# Editing a minibinder against L-rhamnose mutarotase

The target is bacterial L-rhamnose mutarotase, an enzyme that interconverts the α and β forms of rhamnose. The site is a largely helical surface where hydrophobic side chains lie among charged ones.

Target sequence: MKRFAFKMYLKPGCEQEYAKRHAVIWPELKKMITEDQGVSNYSIFWDKETNLLFAYQECSKDTNSQDTTDVDPITQKWWDMMADIMDTHPDHSPVSVPLQELFHLD

Starting minibinder, 71 residues: SFNFSGKSDKEKIELIFDILAEYGDYLDYDELEQLYNTLKRLQKRGDTPQVKHLLFAVEYYMKEKLEEMAQ

Structure prediction before any mutation:
Amino acid sequence: MKRFAFKMYLKPGCEQEYAKRHAVIWPELKKMITEDQGVSNYSIFWDKETNLLFAYQECSKDTNSQDTTDVDPITQKWWDMMADIMDTHPDHSPVSVPLQELFHLD
Amino acid sequence: SFNFSGKSDKEKIELIFDILAEYGDYLDYDELEQLYNTLKRLQKRGDTPQVKHLLFAVEYYMKEKLEEMAQ
């Protein structure tokens, strides 16, 4: 199991809307993330001071949920729907910056 | 079934959000169809991003429930 941490960029004033959309995350997307991509322990935190989103996830694969290679159609629809409230690339994938792990304790 | 009588459009949207966020995985097809029909009527009155996102959520729950019923 590999650990991934990354940051993303929320548009100003959108933290509640971001949380609301994820509270009703599409069941097929949830299955894609957890079953097909092998992601577990996925949390996204909002830092009020900087307006950054900090994400943590564990994955059974070498890539995380932000890998844009050969994206599936349901993920693309989710990205399109989320693009109005966060910074994205032209294909609507979230702008995402990996964080370096400096310490881990079991 | 859900009781939407006497609620404003905003109140209906918030109630549907609360129902899906808490109970979405447990709703049967008839309950999901009631939410869907309510959201479609709301969409005709104002197709806001919140209504769009709730419709996508309900549609994906309905798809999942239909697949379960077909097994």

At the start, binder helix 1 meets target K20, A23, V24 and K30, while helix 3 meets target R21, W26, P27, E28, K31, I74 and M81. All structures and outcomes here are computed, and none is confirmed by experiment. Each variant is compared with the baseline, the best design so far.

## L20Y

What happens if binder L20, in helix 1, becomes tyrosine?

Result: The predicted effect is negative, so leucine stays. L20 only grazes target V24, and the variant cannot be placed reliably. The larger ring may not fit, though there are no dependable contacts to show this.

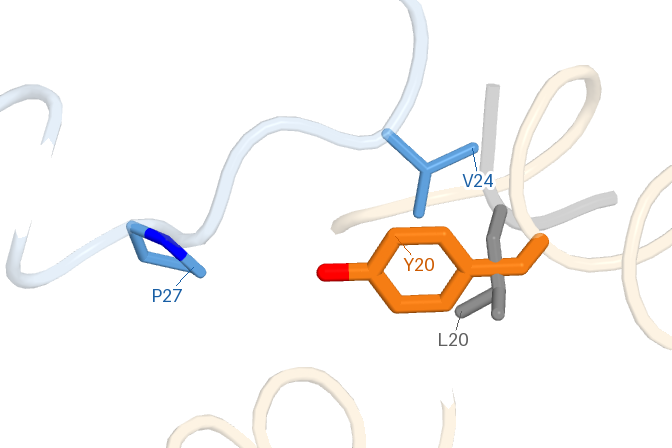
L20Y near target V24 and P27, with the old side chain gray, the new one orange and target residues blue. Only one of the repeated predictions is pictured each time, with dashes for its possible hydrogen bonds; the text goes by what most predictions agree on, which may be fewer bonds.

## F56Y

What does adding a hydroxyl to binder F56, in helix 3, do?

Result: F56Y is predicted to strengthen binding and joins the baseline. Phenylalanine rests against target W26, while tyrosine also reaches target K77 and M81. A ring with a polar tip plausibly suits these mixed surroundings. Binder Q50 also gains a hydrogen bond to target E17, and binder K52 replaces H53 against target M81.

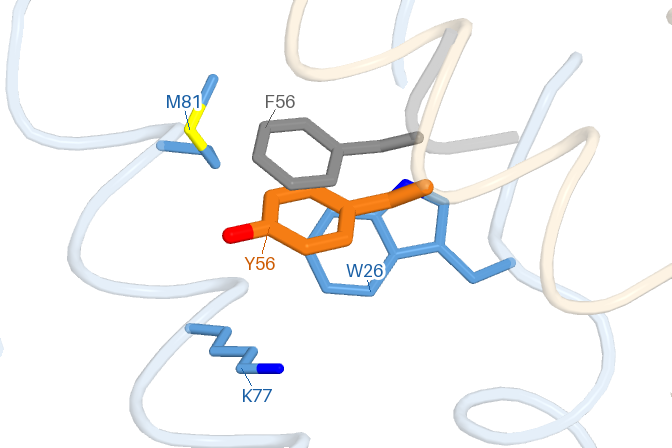
F56Y with target W26, K77 and M81.

## Y56S

How does serine, a hydroxyl without the ring, compare at binder position 56?

Result: Predicted binding is about unchanged, and the baseline keeps tyrosine. Serine still touches target W26, loses M81, and trades packing against K77 for a hydrogen bond. That bond may offset the lost surface, so the ring appears dispensable.

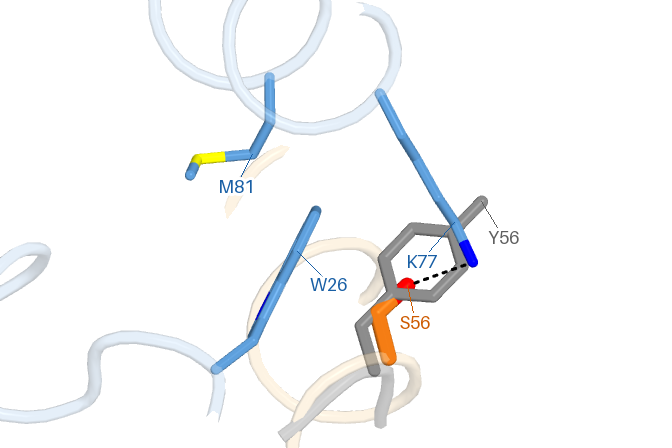
Y56S with target W26, K77 and M81.

## Y56R

And if binder Y56 becomes arginine?

Result: The predicted effect is strongly negative, and the edit is dropped. Tyrosine's packing against target W26, K77 and M81 gives way to an uncertain binding arrangement. Repulsion between arginine and target K77 is one possible cause.

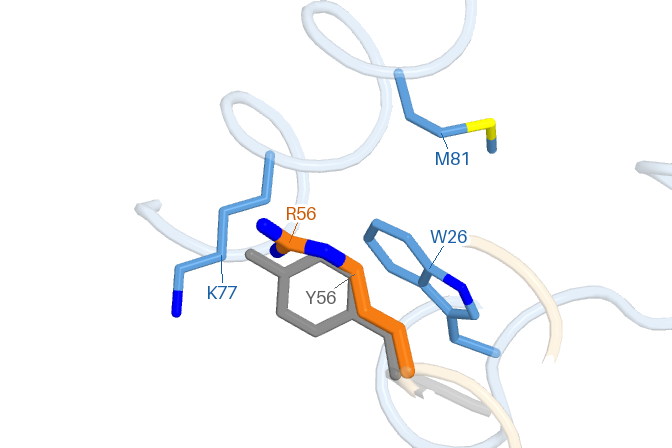
Y56R beside target W26, K77 and M81.

## A57Y

What comes of enlarging binder A57, in helix 3, to tyrosine?

Result: The predicted effect is neutral, so the edit is not adopted. Alanine skims target V24, W26 and P27, whereas tyrosine packs against these and I25. Other contacts also appear, but binder H53 loses its hydrogen bond to the target R21 backbone, and binder Y56 and Y60 leave target M81 and W26, respectively. Gains and losses may cancel.

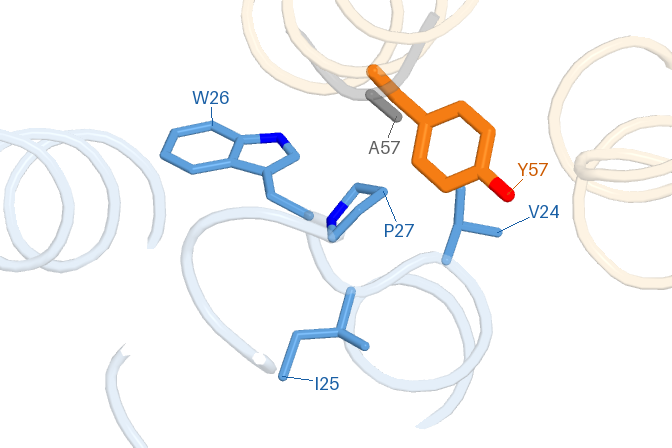
A57Y with target V24, I25, W26 and P27.

## E14D

Does it matter if binder E14, in helix 1, is shortened to aspartate?

Result: The predicted effect is positive, and E14D is carried forward. Both acids form a salt bridge with target K20, and binder P49 now meets target D84. The shorter side chain may hold the bridge in a more favorable geometry, but the contacts do not settle the reason.

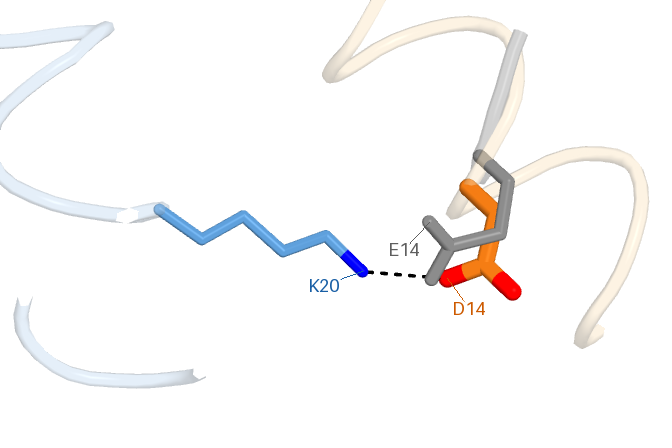
E14D beside target K20.

## L20G

What if binder L20 becomes glycine, with no side chain?

Result: L20G is predicted to weaken binding and is set aside. Leucine by now packs against target V24, while glycine only brushes A23 and V24. Neighboring binder residues find new contacts, but the salt bridge from binder D14 to target K20 disappears. Losing the side chain probably lets helix 1 shift, and glycine also tends to destabilize helices.

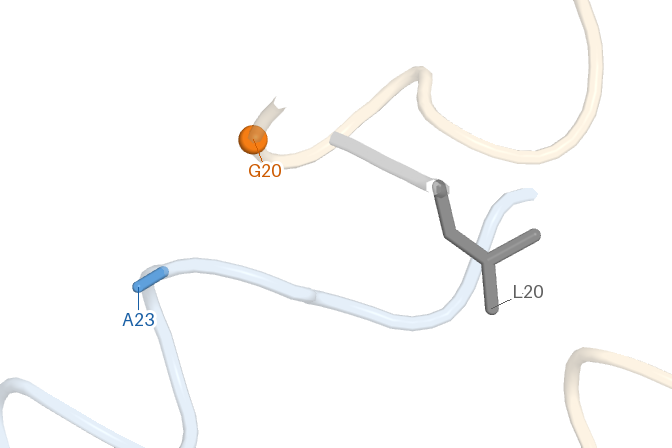
L20G near target A23, with the old binder laid onto the new pose.

## L20K

How does lysine fare in place of binder L20?

Result: Predicted binding weakens sharply, and leucine remains. The variant has no dependable placement on the target. Leucine's partner, target V24, is hydrophobic and offers nothing to balance a charge, which may explain the loss.

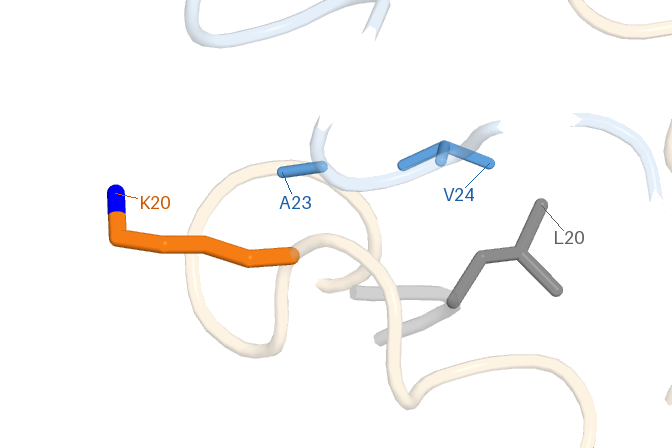
L20K near target A23 and V24, with the variant laid onto the earlier design's pose.

## A57R

What does arginine do in place of binder A57?

Result: It is predicted to weaken binding greatly, so the baseline stands. Alanine's light contact with target V24, W26 and P27 gives way to a complex that cannot be modelled with confidence. This largely nonpolar patch presumably accommodates a charge poorly.

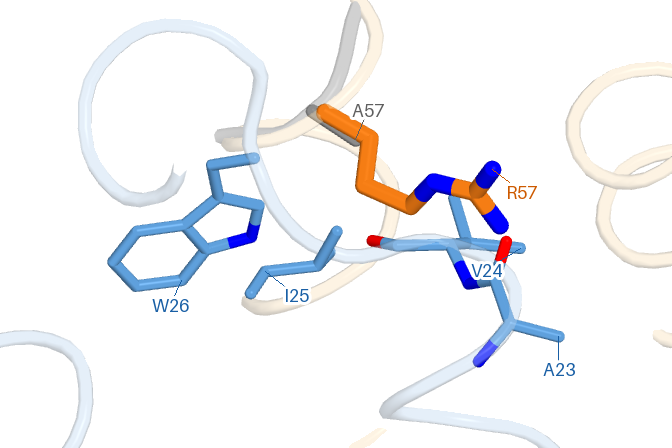
A57R near target A23, V24, I25 and W26, with the variant superimposed on the earlier design's pose.

## Y56E

What follows when binder Y56 becomes the negatively charged glutamate?

Result: The predicted effect is strongly negative, and tyrosine stays. Glutamate retains contact with target W26 and turns packing against K77 into a salt bridge, while binder H53 loses its packing against target W26. Stripping water from the carboxylate may cost more than the bridge returns. Neither charge tried here seems to suit the position.

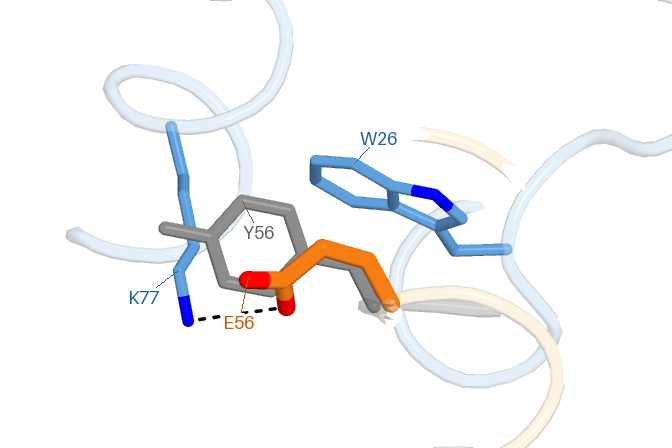
Y56E with target W26 and K77.

## L20Y with E14D/F56Y

How does tyrosine at binder position 20 behave now that the baseline carries E14D/F56Y?

Result: The edit is predicted to weaken binding severely and is discarded. Leucine lies against target V24, whereas the tyrosine variant again finds no reliable position. Together with glycine and lysine, this suggests a preference for a nonpolar side chain of moderate size.

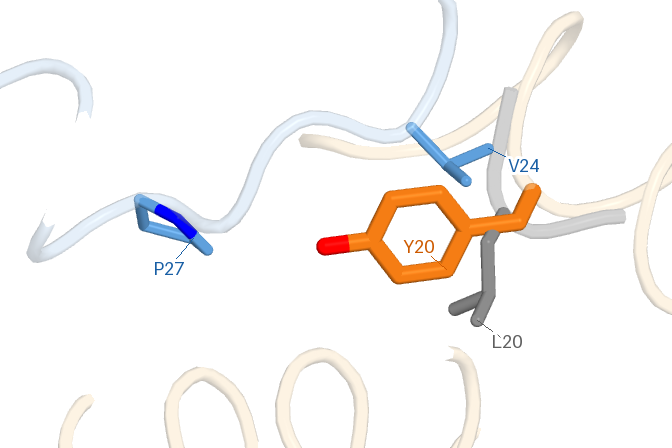
L20Y near target V24 and P27.

## E64N

What happens when binder E64, in helix 3, becomes asparagine?

Result: The predicted effect is negative, so glutamate is retained. E64 forms a salt bridge with target K31, while the shorter, neutral asparagine only skims target P27 and E28. The missing charge pair is a likely cause, although binder H53 also stops packing against target W26.

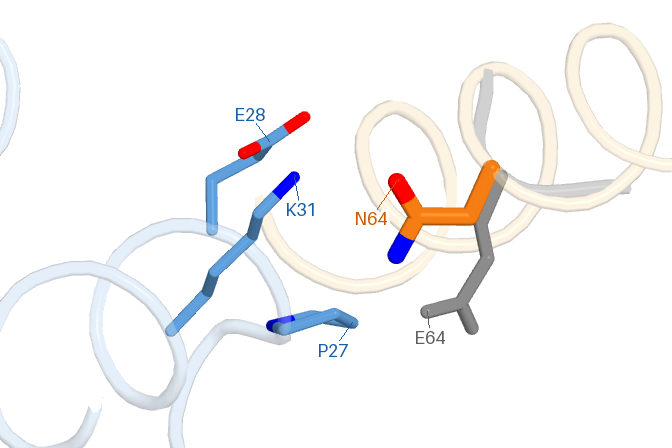
E64N with target P27, E28 and K31.

## F17Y

What does a hydroxyl change on binder F17, in helix 1?

Result: F17Y is predicted to strengthen binding and enters the baseline. Either ring lies against target K20, R21 and V24, so local contacts do not explain the gain, though a polar tip may suit the charged neighbors. Elsewhere, binder Y56 gains a hydrogen bond to target E28. Binder H53, Y60 and K63 lose, respectively, a hydrogen bond to the target R21 backbone, packing against target W26 and a salt bridge with target E28.

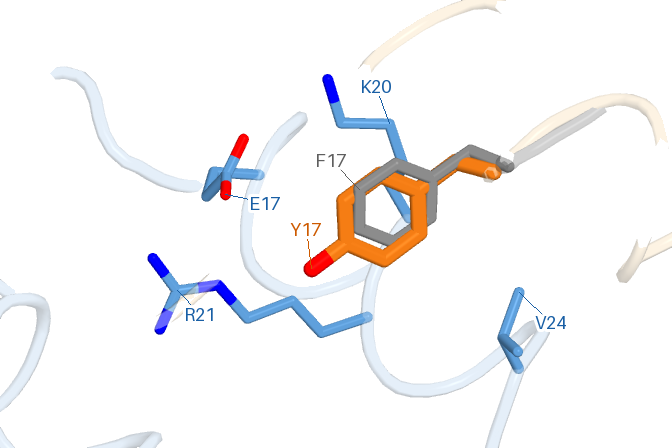
F17Y with target E17, K20, R21 and V24.

## Y17R

Suppose binder Y17 becomes arginine: what then?

Result: The predicted effect is large and negative, leaving tyrosine in place. Arginine still touches target K20 and V24, but loses R21 and brings a positive charge close to K20. The salt bridge from binder D14 to that lysine also disappears, consistent with repulsion disturbing this end of the interface.

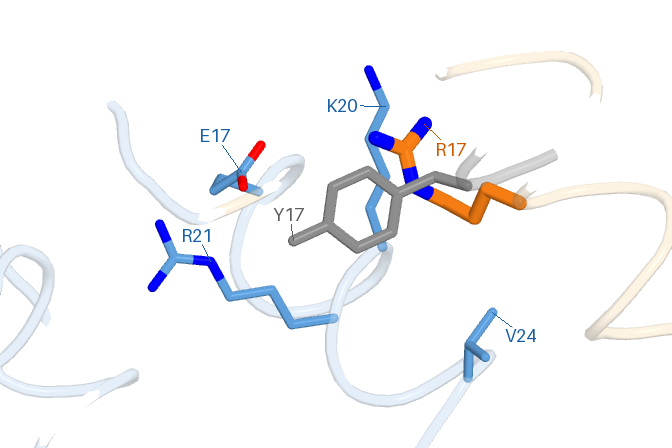
Y17R with target E17, K20, R21 and V24.

## A57Y with E14D/F17Y/F56Y

What does tyrosine at binder position 57 do on the present baseline?

Result: This time the predicted effect is positive, and A57Y is kept. Alanine's glancing contact with target V24 and W26 becomes packing along V24, I25, W26 and P27. Binder Y56 also settles against target E28, while binder A21 leaves target A23. The contacts that A57Y displaced earlier are already absent from this baseline, so the ring may now add surface at less cost.

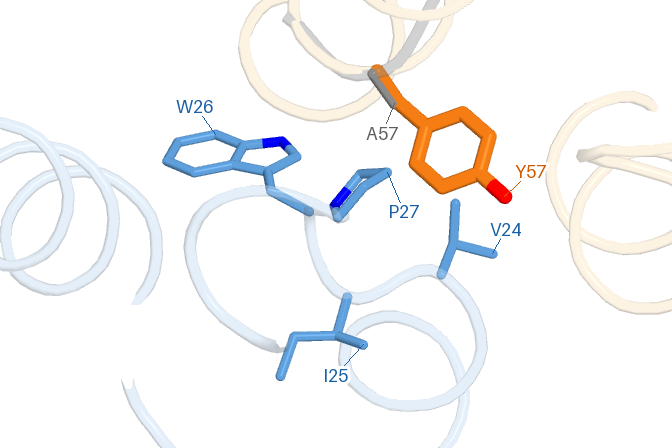
A57Y beside target V24, I25, W26 and P27.

## Y60N

How does asparagine compare with binder Y60, in helix 3?

Result: Y60N is predicted to weaken binding and is not retained. Tyrosine covers target P27 and E28, whereas asparagine scarcely reaches E28. Binder Y56 also loses its packing against target E28. The small amide probably cannot replace the broad face that a ring offers proline.

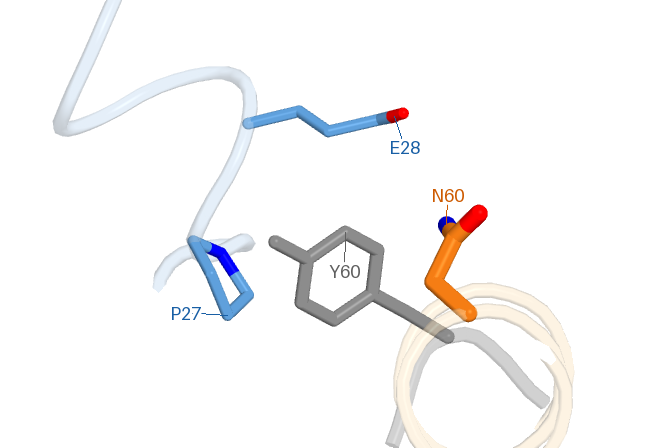
Y60N with target P27 and E28.

## H53F

What if binder H53, in helix 3, exchanges its imidazole for a phenyl ring?

Result: The predicted effect is strongly negative, and histidine stays. Both rings contact target R21, V24, W26 and W78, but phenylalanine loses M81 and cannot reproduce histidine's hydrogen bond to the target V24 backbone. The bond from this position's own backbone to target W26 also goes, as does that from binder Q50 to target E17, which now bonds to binder Y17. Histidine's combination of packing and hydrogen bonding appears to matter.

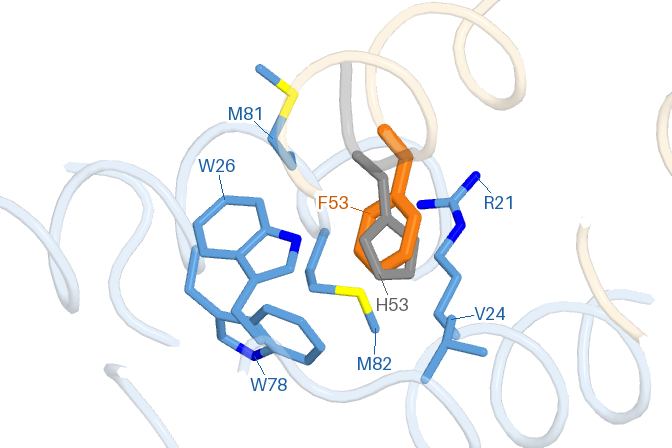
H53F with target R21, V24, W26, W78, M81 and M82.

## The resulting design: E14D/F17Y/F56Y/A57Y

The best design overall carries E14D/F17Y/F56Y/A57Y. It is predicted to bind far better than the start, and its interface is modelled with confidence.

Final sequence: SFNFSGKSDKEKIDLIYDILAEYGDYLDYDELEQLYNTLKRLQKRGDTPQVKHLLYYVEYYMKEKLEEMAQ

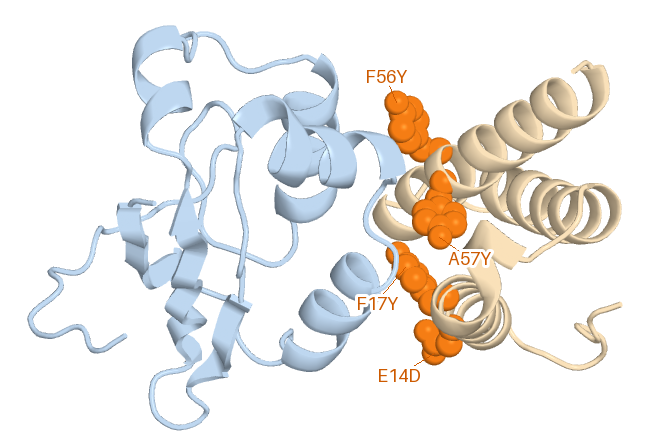
The final complex, with the target pale blue, the binder pale orange and side chains that differ from the start as orange spheres.

## What does this target want from a binder?

The predictions favor uncharged rings on binder helix 3 covering the target stretch from V24 to E28. Binder position 53 favors histidine, which both packs and hydrogen bonds. Position 56 favors a neutral side chain with a hydroxyl, serine doing about as well as tyrosine. Tyrosines at 57 and 60 cover target P27, although the benefit at 57 appears only after E14D and F17Y are both present.

On binder helix 1, the predictions favor aspartate at 14 to pair with target K20, tyrosine at 17 against target K20, R21 and V24, and leucine at 20 beside target V24. Glutamate is preferred to asparagine at binder position 64, though its salt bridge is absent from the final interface.

They disfavor positive charge at binder positions 17, 20 and 57, either charge at 56, tyrosine or glycine at 20, phenylalanine at 53 and a small amide at 60. Around the target's hydrophobic patch, even a charge that makes a salt bridge can weaken predicted binding.